The target is a NADAR domain-containing protein from Cyanobacteriota. The site considered here combines helices with adjoining loops and presents a mixture of charged, aromatic and aliphatic side chains.

Target sequence: MAIYFYKADQPYGCFSNFSPHPVTIDGKQWPTVEHYYQAHKLLGTPDQPLMEMIRQVATPEEAAAIGRDRARTIRADWKTAKRSVMWRGVLTKFLTHLDLQQTLLKTGEEWLIEDSPRDYYWGCGKDGSGQNELGKMLMQVRTQIRNEISQTQRDRID

The binder is a helical minibinder of 94 residues, with this starting sequence: MSKNKKKGEKLTKEEIKFLLNFLVEDEESLNELIKKANKMPLSKALNFVEEIILEAKALLGDRDNVPKEVRKKYDKADKEAKKLIKELKKRAKQ

The predicted pose of the binder on its target:
């Protein structure tokens, strides 16, 4: 059985990077994981000053529009860095928002799939052949949180 | 079985990049869409790309809090894409 998620206002939409769940990372609050992700494309580039603009925009759609603009200078290592940037954002989100953490844990061992017709790396793409790296990342976060809860329970008993 | 003429029978990489513009997050996803569209005749490739554009537009239309500046950018890109799609549909009918 698989759980498909995509739109933030649909069932399991809270798994979307667009969900309105702020994260605080390195002392700065980001309105959504999407704000954080898009801004960190620009780190160390001539467009680095735009990172604060991205943090300040009200919506993740706005953040994405700024970060996806072809005029942006994207950091040279982005192809490899994007995974660690996404991991930090997503992990922080589910550690910060305990209602989301419970929702994630309640999915048990189900496959989590980002049903994005446009995204073949993070999502499953139009035809389902995408890599689903966001879904895989959410399943990894689920496992890590479950293991930490189990370790805490064992430590309390001992 | 006649061989397909390559010019005018498939979407080019440049046409796909223009139509999808900023709707696609990264180069890996864009390259996958290009690969899939290249396996389709022009009419099927146009339908494939149009469905992606329509889905992206529906997300923006469902969100009242999208600022005017962002919506203007998408609207401009949409107008340009519609002009190209109309031109390419004429070509597909030949």
């Amino acid at each position: 059985m698989a759980i498909y998620f995509y739109k933030a206002d649909q069932p399991y939409g809270c798994f979307s990077n667009f969900s309105p769940h702020p994260v605080t990372i390195d002392g700065k609050q980001w309105p959504t994981v999407e704000h954080y992700y898009q801004a960190h494309k620009l780190l160390g580039t001539p467009d680095q000053p735009l990172m604060e603009m991205i943090r300040q925009v009200a919506t993740p759609e706005e953040a994405a529009a700024i970060g996806r603009d072809r005029a942006r200078t994207i950091r040279a290592d982005w192809k490899t860095a994007k995974r660690s940037v996404m991991w930090r954002g997503v992990l922080t989100k589910f550690l910060t928002h305990l209602d989301l953490q419970q929702t994630l844990l309640k999915t048990g061992e189900e496959w989590l799939i980002e049903d994005s017709p446009r995204d073949y790396y993070w999502g499953c793409g139009k035809d389902g052949s995408g890599q689903n790296e966001l879904g895989k990342m959410l399943m990894q976060v689920r496992t890590q949180i479950r293991n930490e809860i189990s370790q805490t329970q064992r430590d309390r008993i001992d | 079985m006649s061989k397909n003429k390559k010019k005018g029978e498939k979407l080019t990489k440049e046409e796909i990049k223009f139509l999808l513009n900023f709707l696609v997050e990264d180069e890996e996803s864009l390259n996958e869409l290009i690969k899939k569209a290249n396996k389709m005749p022009l009419s099927k490739a146009l339908n494939f790309v149009e469905e992606i554009i329509l889905e992206a537009k529906a997300l923006l239309g469902d969100r009242d809090n999208v600022p005017k500046e962002v919506r203007k950018k998408y609207d401009k890109a949409d107008k340009e894409a519609k002009k190209l799609i109309k031109e390419l549909k004429k070509r597909a009918k030949q």

All structures and binding outcomes below are computed, and none has been checked by experiment. Each variant is made from, and compared with, the best design so far, called the reference. Edits always refer to the binder.

## Variant 1: S29W

Binder S29, in helix 2, hydrogen-bonds to target D119 and to the backbone of target Y120 and Y121. Should S29W be made, recognition of the target is predicted to deteriorate sharply.

The variant has no reliable bound structure. A serine that reaches the target's backbone probably sits in a tight space, where tryptophan can neither fit nor reproduce the hydroxyl's bonds. The starting design remains the reference.

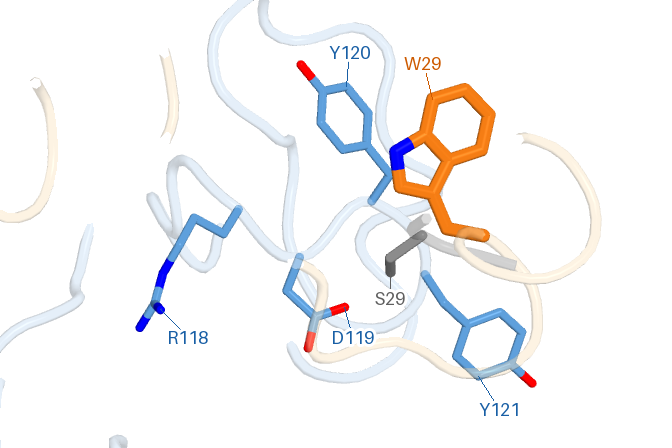
S29W beside target R118, D119, Y120 and Y121, with the old side chain in gray, the new one in orange and target residues in blue. Each close-up shows one of several predicted models, with close polar atoms joined by dashes; the text follows the consensus of the predictions, so the two can differ.

## Variant 2: E25M

Binder loop residue E25 forms salt bridges with target K41 and R68, hydrogen-bonds to Q38 and rests against Y37, close to the like-charged E34. The predicted affinity for E25M is down.

The model cannot place this variant with confidence. Methionine removes any repulsion from target E34, but giving up the carboxylate's favorable interactions seems to cost more. The edit is dropped.

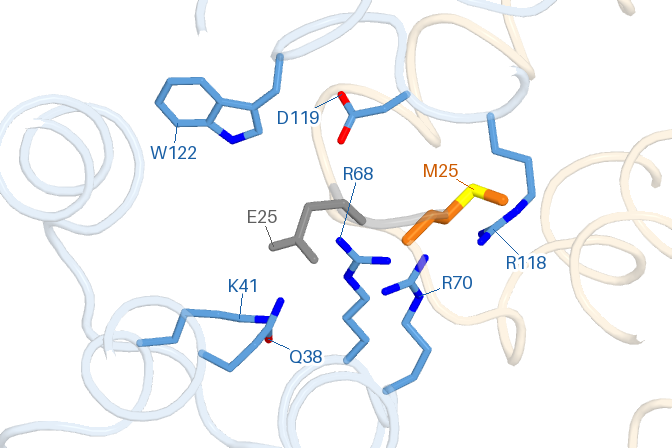
E25M among target residues including Q38, K41 and R68.

## Variant 3: P67L

Binder P67 lies in a loop and makes no lasting contact with the target. The modelled complex bearing P67L is likely no different in strength from that of the reference.

Leucine touches target E62 and forms a backbone hydrogen bond with it. Elsewhere, binder L23 gains a backbone hydrogen bond to target R68, while binder E25 loses its salt bridge to that residue. These and other gains and losses may cancel, and proline stays.

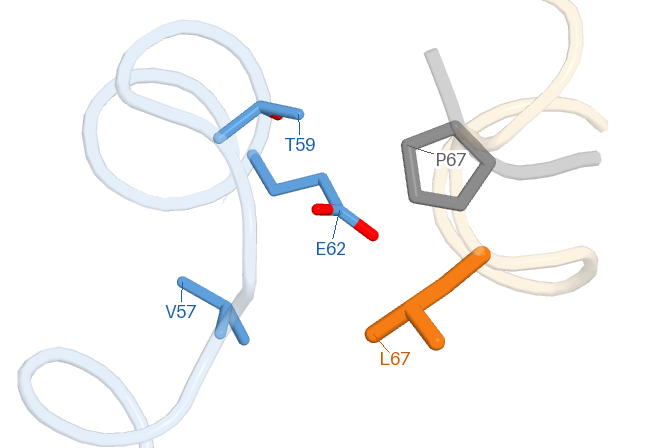
P67L with target V57, T59 and E62.

## Variant 4: E55I

In helix 3, binder E55 lies against target P117 and pairs with the charge of target R118. Against the reference, E55I is predicted to make a much poorer binder.

No dependable pose emerges. A short, branched hydrocarbon plausibly suits this position badly because it cannot pair with nearby basic side chains. Glutamate is retained.

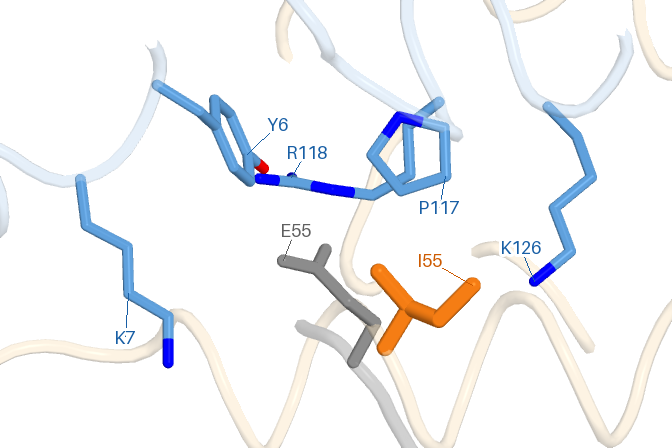
E55I laid onto the reference pose, with target Y6, K7, P117, R118 and K126.

## Variant 5: L33I

Binder L33, in helix 2, sits against target Y120. By the model's reckoning, the L33I variant is a stronger binder than the reference.

Isoleucine meets the same tyrosine, while binder N21 loses a hydrogen bond to target R70 and binder E55 loses its salt bridge to target R118. These contacts do not explain the gain, though the different branching may fit the ring better. L33I is carried forward.

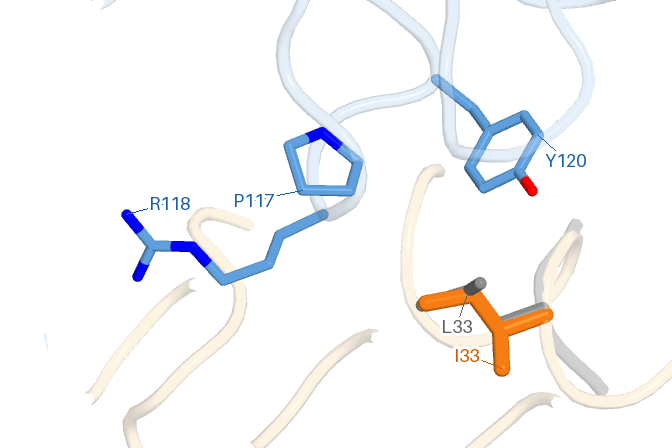
L33I with target P117, R118 and Y120.

## Variant 6: V66W

Binder loop residue V66 has no consistent partner on the target. With V66W, recognition of the target is expected to improve.

Tryptophan lies across E61, E62 and A65 of a target helix. Its broad ring probably bridges a gap that valine cannot, covering the alanine and the nonpolar stems of the glutamates. Other contacts shift too: binder N21 engages target R70, and binder D62 loses a salt bridge to target K7. The reference becomes L33I/V66W.

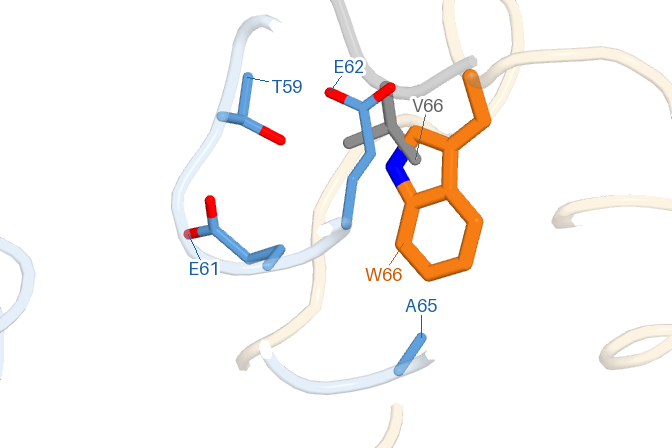
V66W with target T59, E61, E62 and A65, the old binder laid onto the new pose.

## Variant 7: S29K

This edit puts lysine in place of the binder serine that bonds to target D119 and the backbone of Y120 and Y121. For S29K, computed affinity falls.

The binder adopts a different pose, with K29 near the like-charged target K7. Lysine could in principle pair with target D119, but like tryptophan it is probably too large for the serine's niche. The edit is not kept.

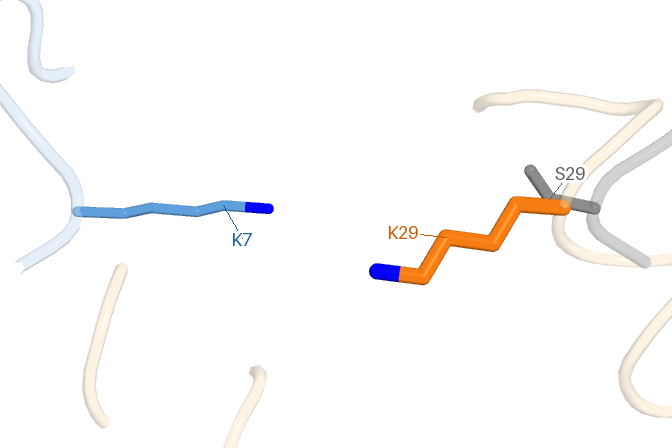
S29K with target K7, the old binder laid onto the new pose.

## Variant 8: D26W

Binder D26, in a loop, forms a salt bridge with target K82 and sits near the acidic target D119. The complex bearing D26W is predicted to be far looser than the reference complex.

Its bound arrangement is uncertain. Losing the charge pair, adding a bulky ring, or both could be responsible, and any relief of repulsion from D119 appears insufficient. Aspartate stays.

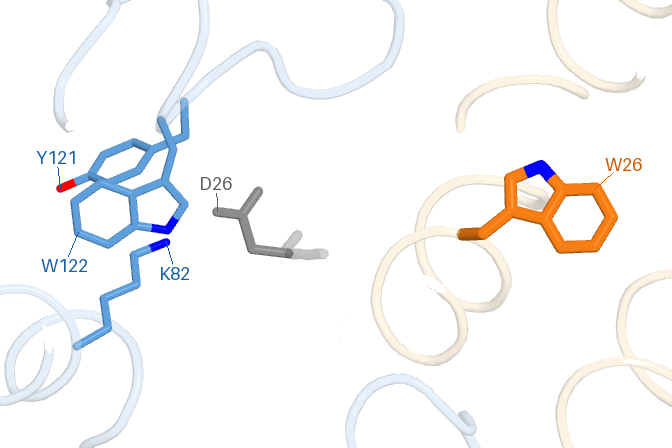
D26W laid onto the reference pose, with target K82, Y121 and W122.

## Variant 9: F22L

In the current reference, binder loop residue F22 covers target A65 and D69. F22L is predicted to leave the design a poorer binder.

Leucine still touches D69 but no longer reaches A65. Binder N21 also lets go of target R70, and binder E25 loses a hydrogen bond to target Y37. The larger, flat ring may both cover the target and brace the surrounding loop, and it is retained.

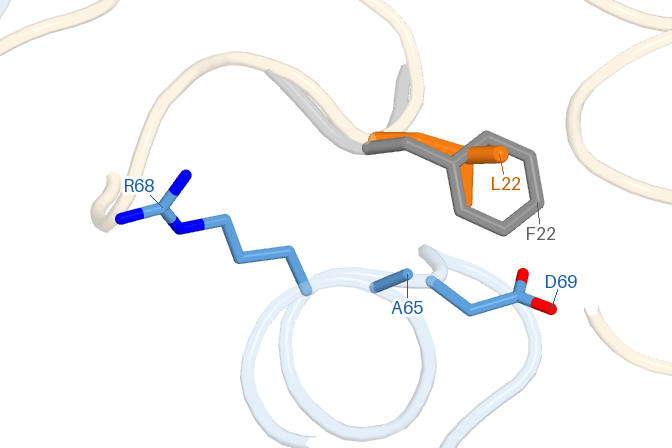
F22L with target A65, R68 and D69.

## Variant 10: A56L

Binder A56, in helix 3, touches target R118. The model rates A56L a much weaker binder than the reference.

No trustworthy pose is found. The alanine methyl probably fills the available room beside the arginine, so leucine would push the surfaces apart. The reference is unchanged.

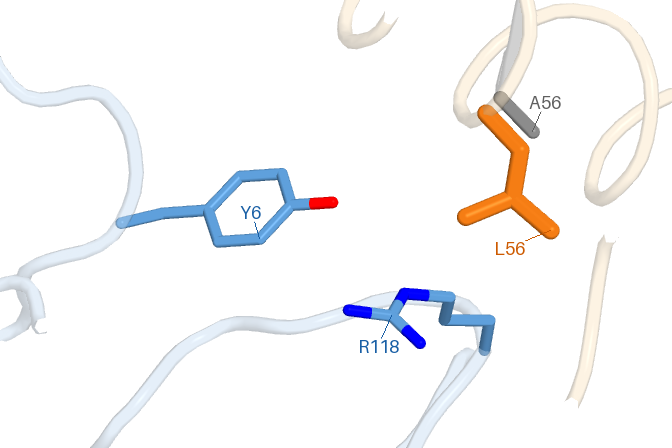
A56L with target Y6 and R118.

## Variant 11: S29Y

Tyrosine now replaces binder S29, whose hydroxyl sits among target D119, Y120 and Y121. Should S29Y be made, predicted recognition worsens greatly.

The model settles on no convincing complex. Tyrosine has a hydroxyl too, but holds it much farther from the backbone. Together with tryptophan and lysine, it suggests a size limit here, and serine stays.

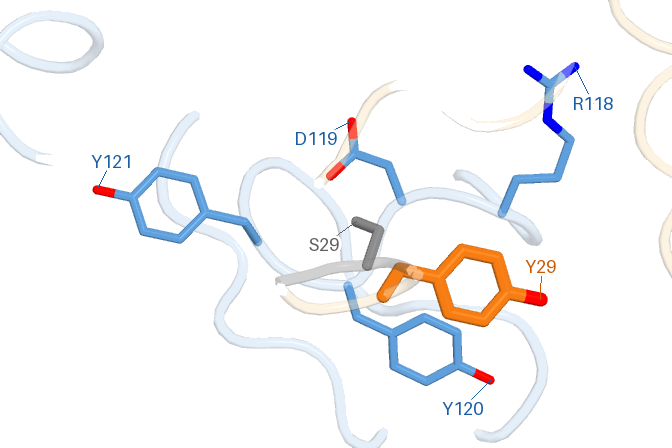
S29Y with target R118, D119, Y120 and Y121.

## Variant 12: E51R

Binder E51, in helix 3, only grazes target K126 in this reference. Predicted affinity for E51R is essentially flat.

The pose changes, however, and arginine lightly brushes target T59 and E62. A similar rating in a different pose does not show that the original interface tolerates the charge reversal. The edit is not adopted.

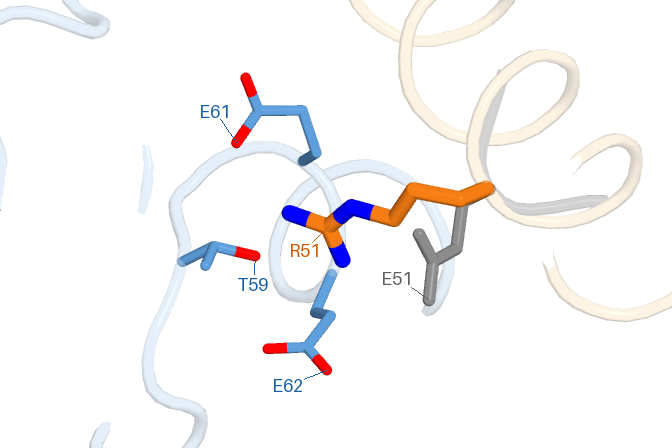
E51R with target T59, E61 and E62, the old binder laid onto the new pose.

## Variant 13: L23K

Binder loop residue L23 hydrogen-bonds through its backbone to target R118. The modelled complex bearing L23K is likely far tighter than that of the reference.

Lysine keeps the same backbone bond and adds no partner, so the contacts leave the gain unexplained. It may suit a partly exposed position better than leucine, or offset the acidic binder residues nearby. The reference becomes L23K/L33I/V66W.

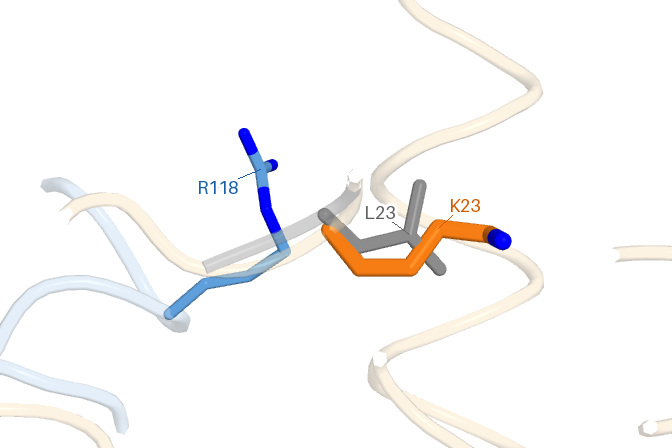
L23K with target R118.

## Variant 14: F22E

Glutamate replaces the binder F22 ring that rests on target A65 and D69. Against the reference, F22E is predicted to bind far more poorly.

E22 puts a negative charge beside D69 and loses contact with A65, while binder P67 parts from target E62. As with leucine, coverage shrinks, and charge repulsion probably adds to the cost. Phenylalanine stays.

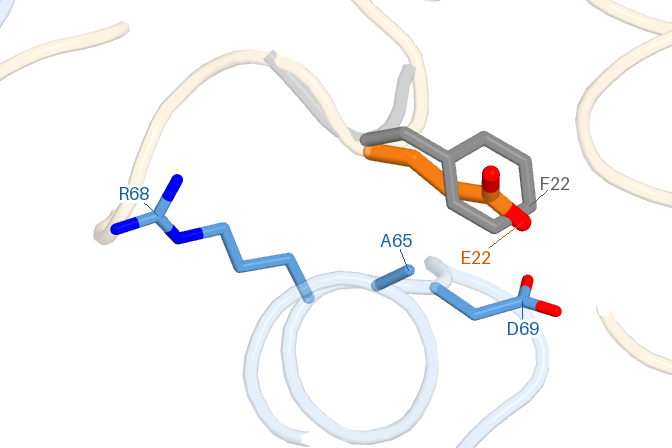
F22E with target A65, R68 and D69.

## Variant 15: E51W

In the present reference, binder E51 forms a salt bridge with target K126. By the model's reckoning, E51W is a far weaker binder.

The variant cannot be positioned reliably. The lost salt bridge may matter, but E51R also removes the acid and rates about level with an earlier reference. Tryptophan's rigid bulk, or the closer pairing with K126 in this reference, could account for the difference. The edit is dropped.

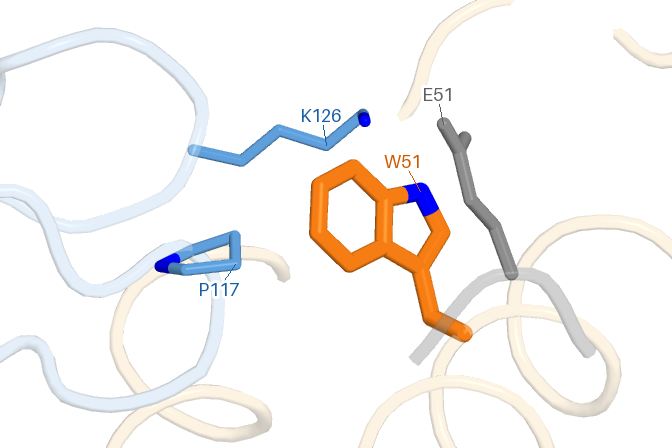
E51W laid onto the reference pose, with target P117 and K126.

## Variant 16: E28D

Binder E28, in helix 2, pairs with target K82 and leans on target Y121. With E28D, recognition is expected to continue about unaltered.

Aspartate preserves both contacts and adds a salt bridge to target K79. Either acid seems to serve, perhaps because an extra surface charge pair gains little in competition with water. The reference keeps E28.

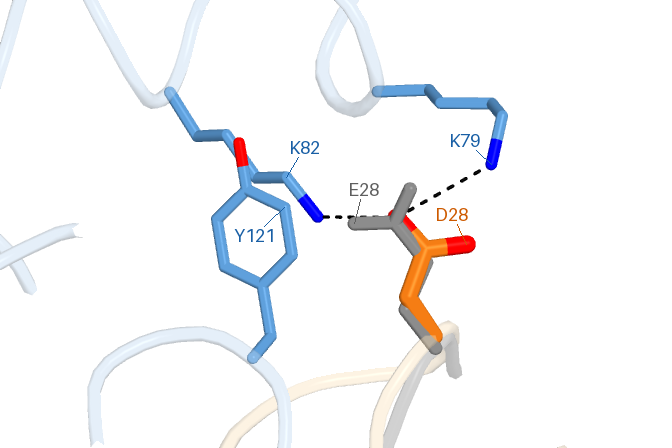
E28D with target K79, K82 and Y121.

## The resulting design

The best design is L23K/L33I/V66W, which has a confidently modelled interface and is predicted to bind far better than the start.

Final sequence: MSKNKKKGEKLTKEEIKFLLNFKVEDEESLNEIIKKANKMPLSKALNFVEEIILEAKALLGDRDNWPKEVRKKYDKADKEAKKLIKELKKRAKQ

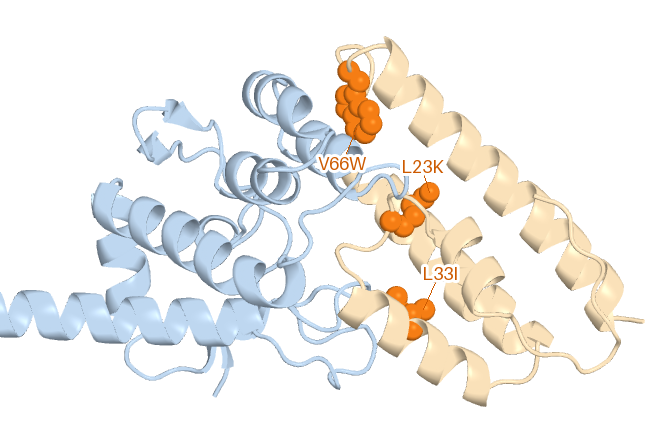
The whole final complex, with the target in pale blue, the binder in pale orange and the side chains changed by L23K/L33I/V66W as orange spheres.

## What this target wants

The predictions favor a close fit to the target loop from P117 to Y121. On the binder, this means a small hydrogen-bonding serine at 29, a small alanine at 56 against target R118, and isoleucine over leucine at 33 against target Y120. Binder position 23 holds R118 through its backbone and strongly prefers lysine to leucine, for reasons that remain uncertain.

Along the target stretch from E61 to D69, the predictions favor aromatic side chains, with phenylalanine at binder position 22 and tryptophan at 66. They also favor acids facing the target's basic residues: binder E25 toward K41 and R68, binder D26 and either acid at 28 toward K82, and binder E55 and, less clearly, E51 toward K126 in the final model.

The changes to avoid, by these predictions, are larger side chains at binder positions 29 and 56, hydrophobic replacements for the acids at 25, 26, 51 and 55, and a smaller or, especially, acidic residue at 22.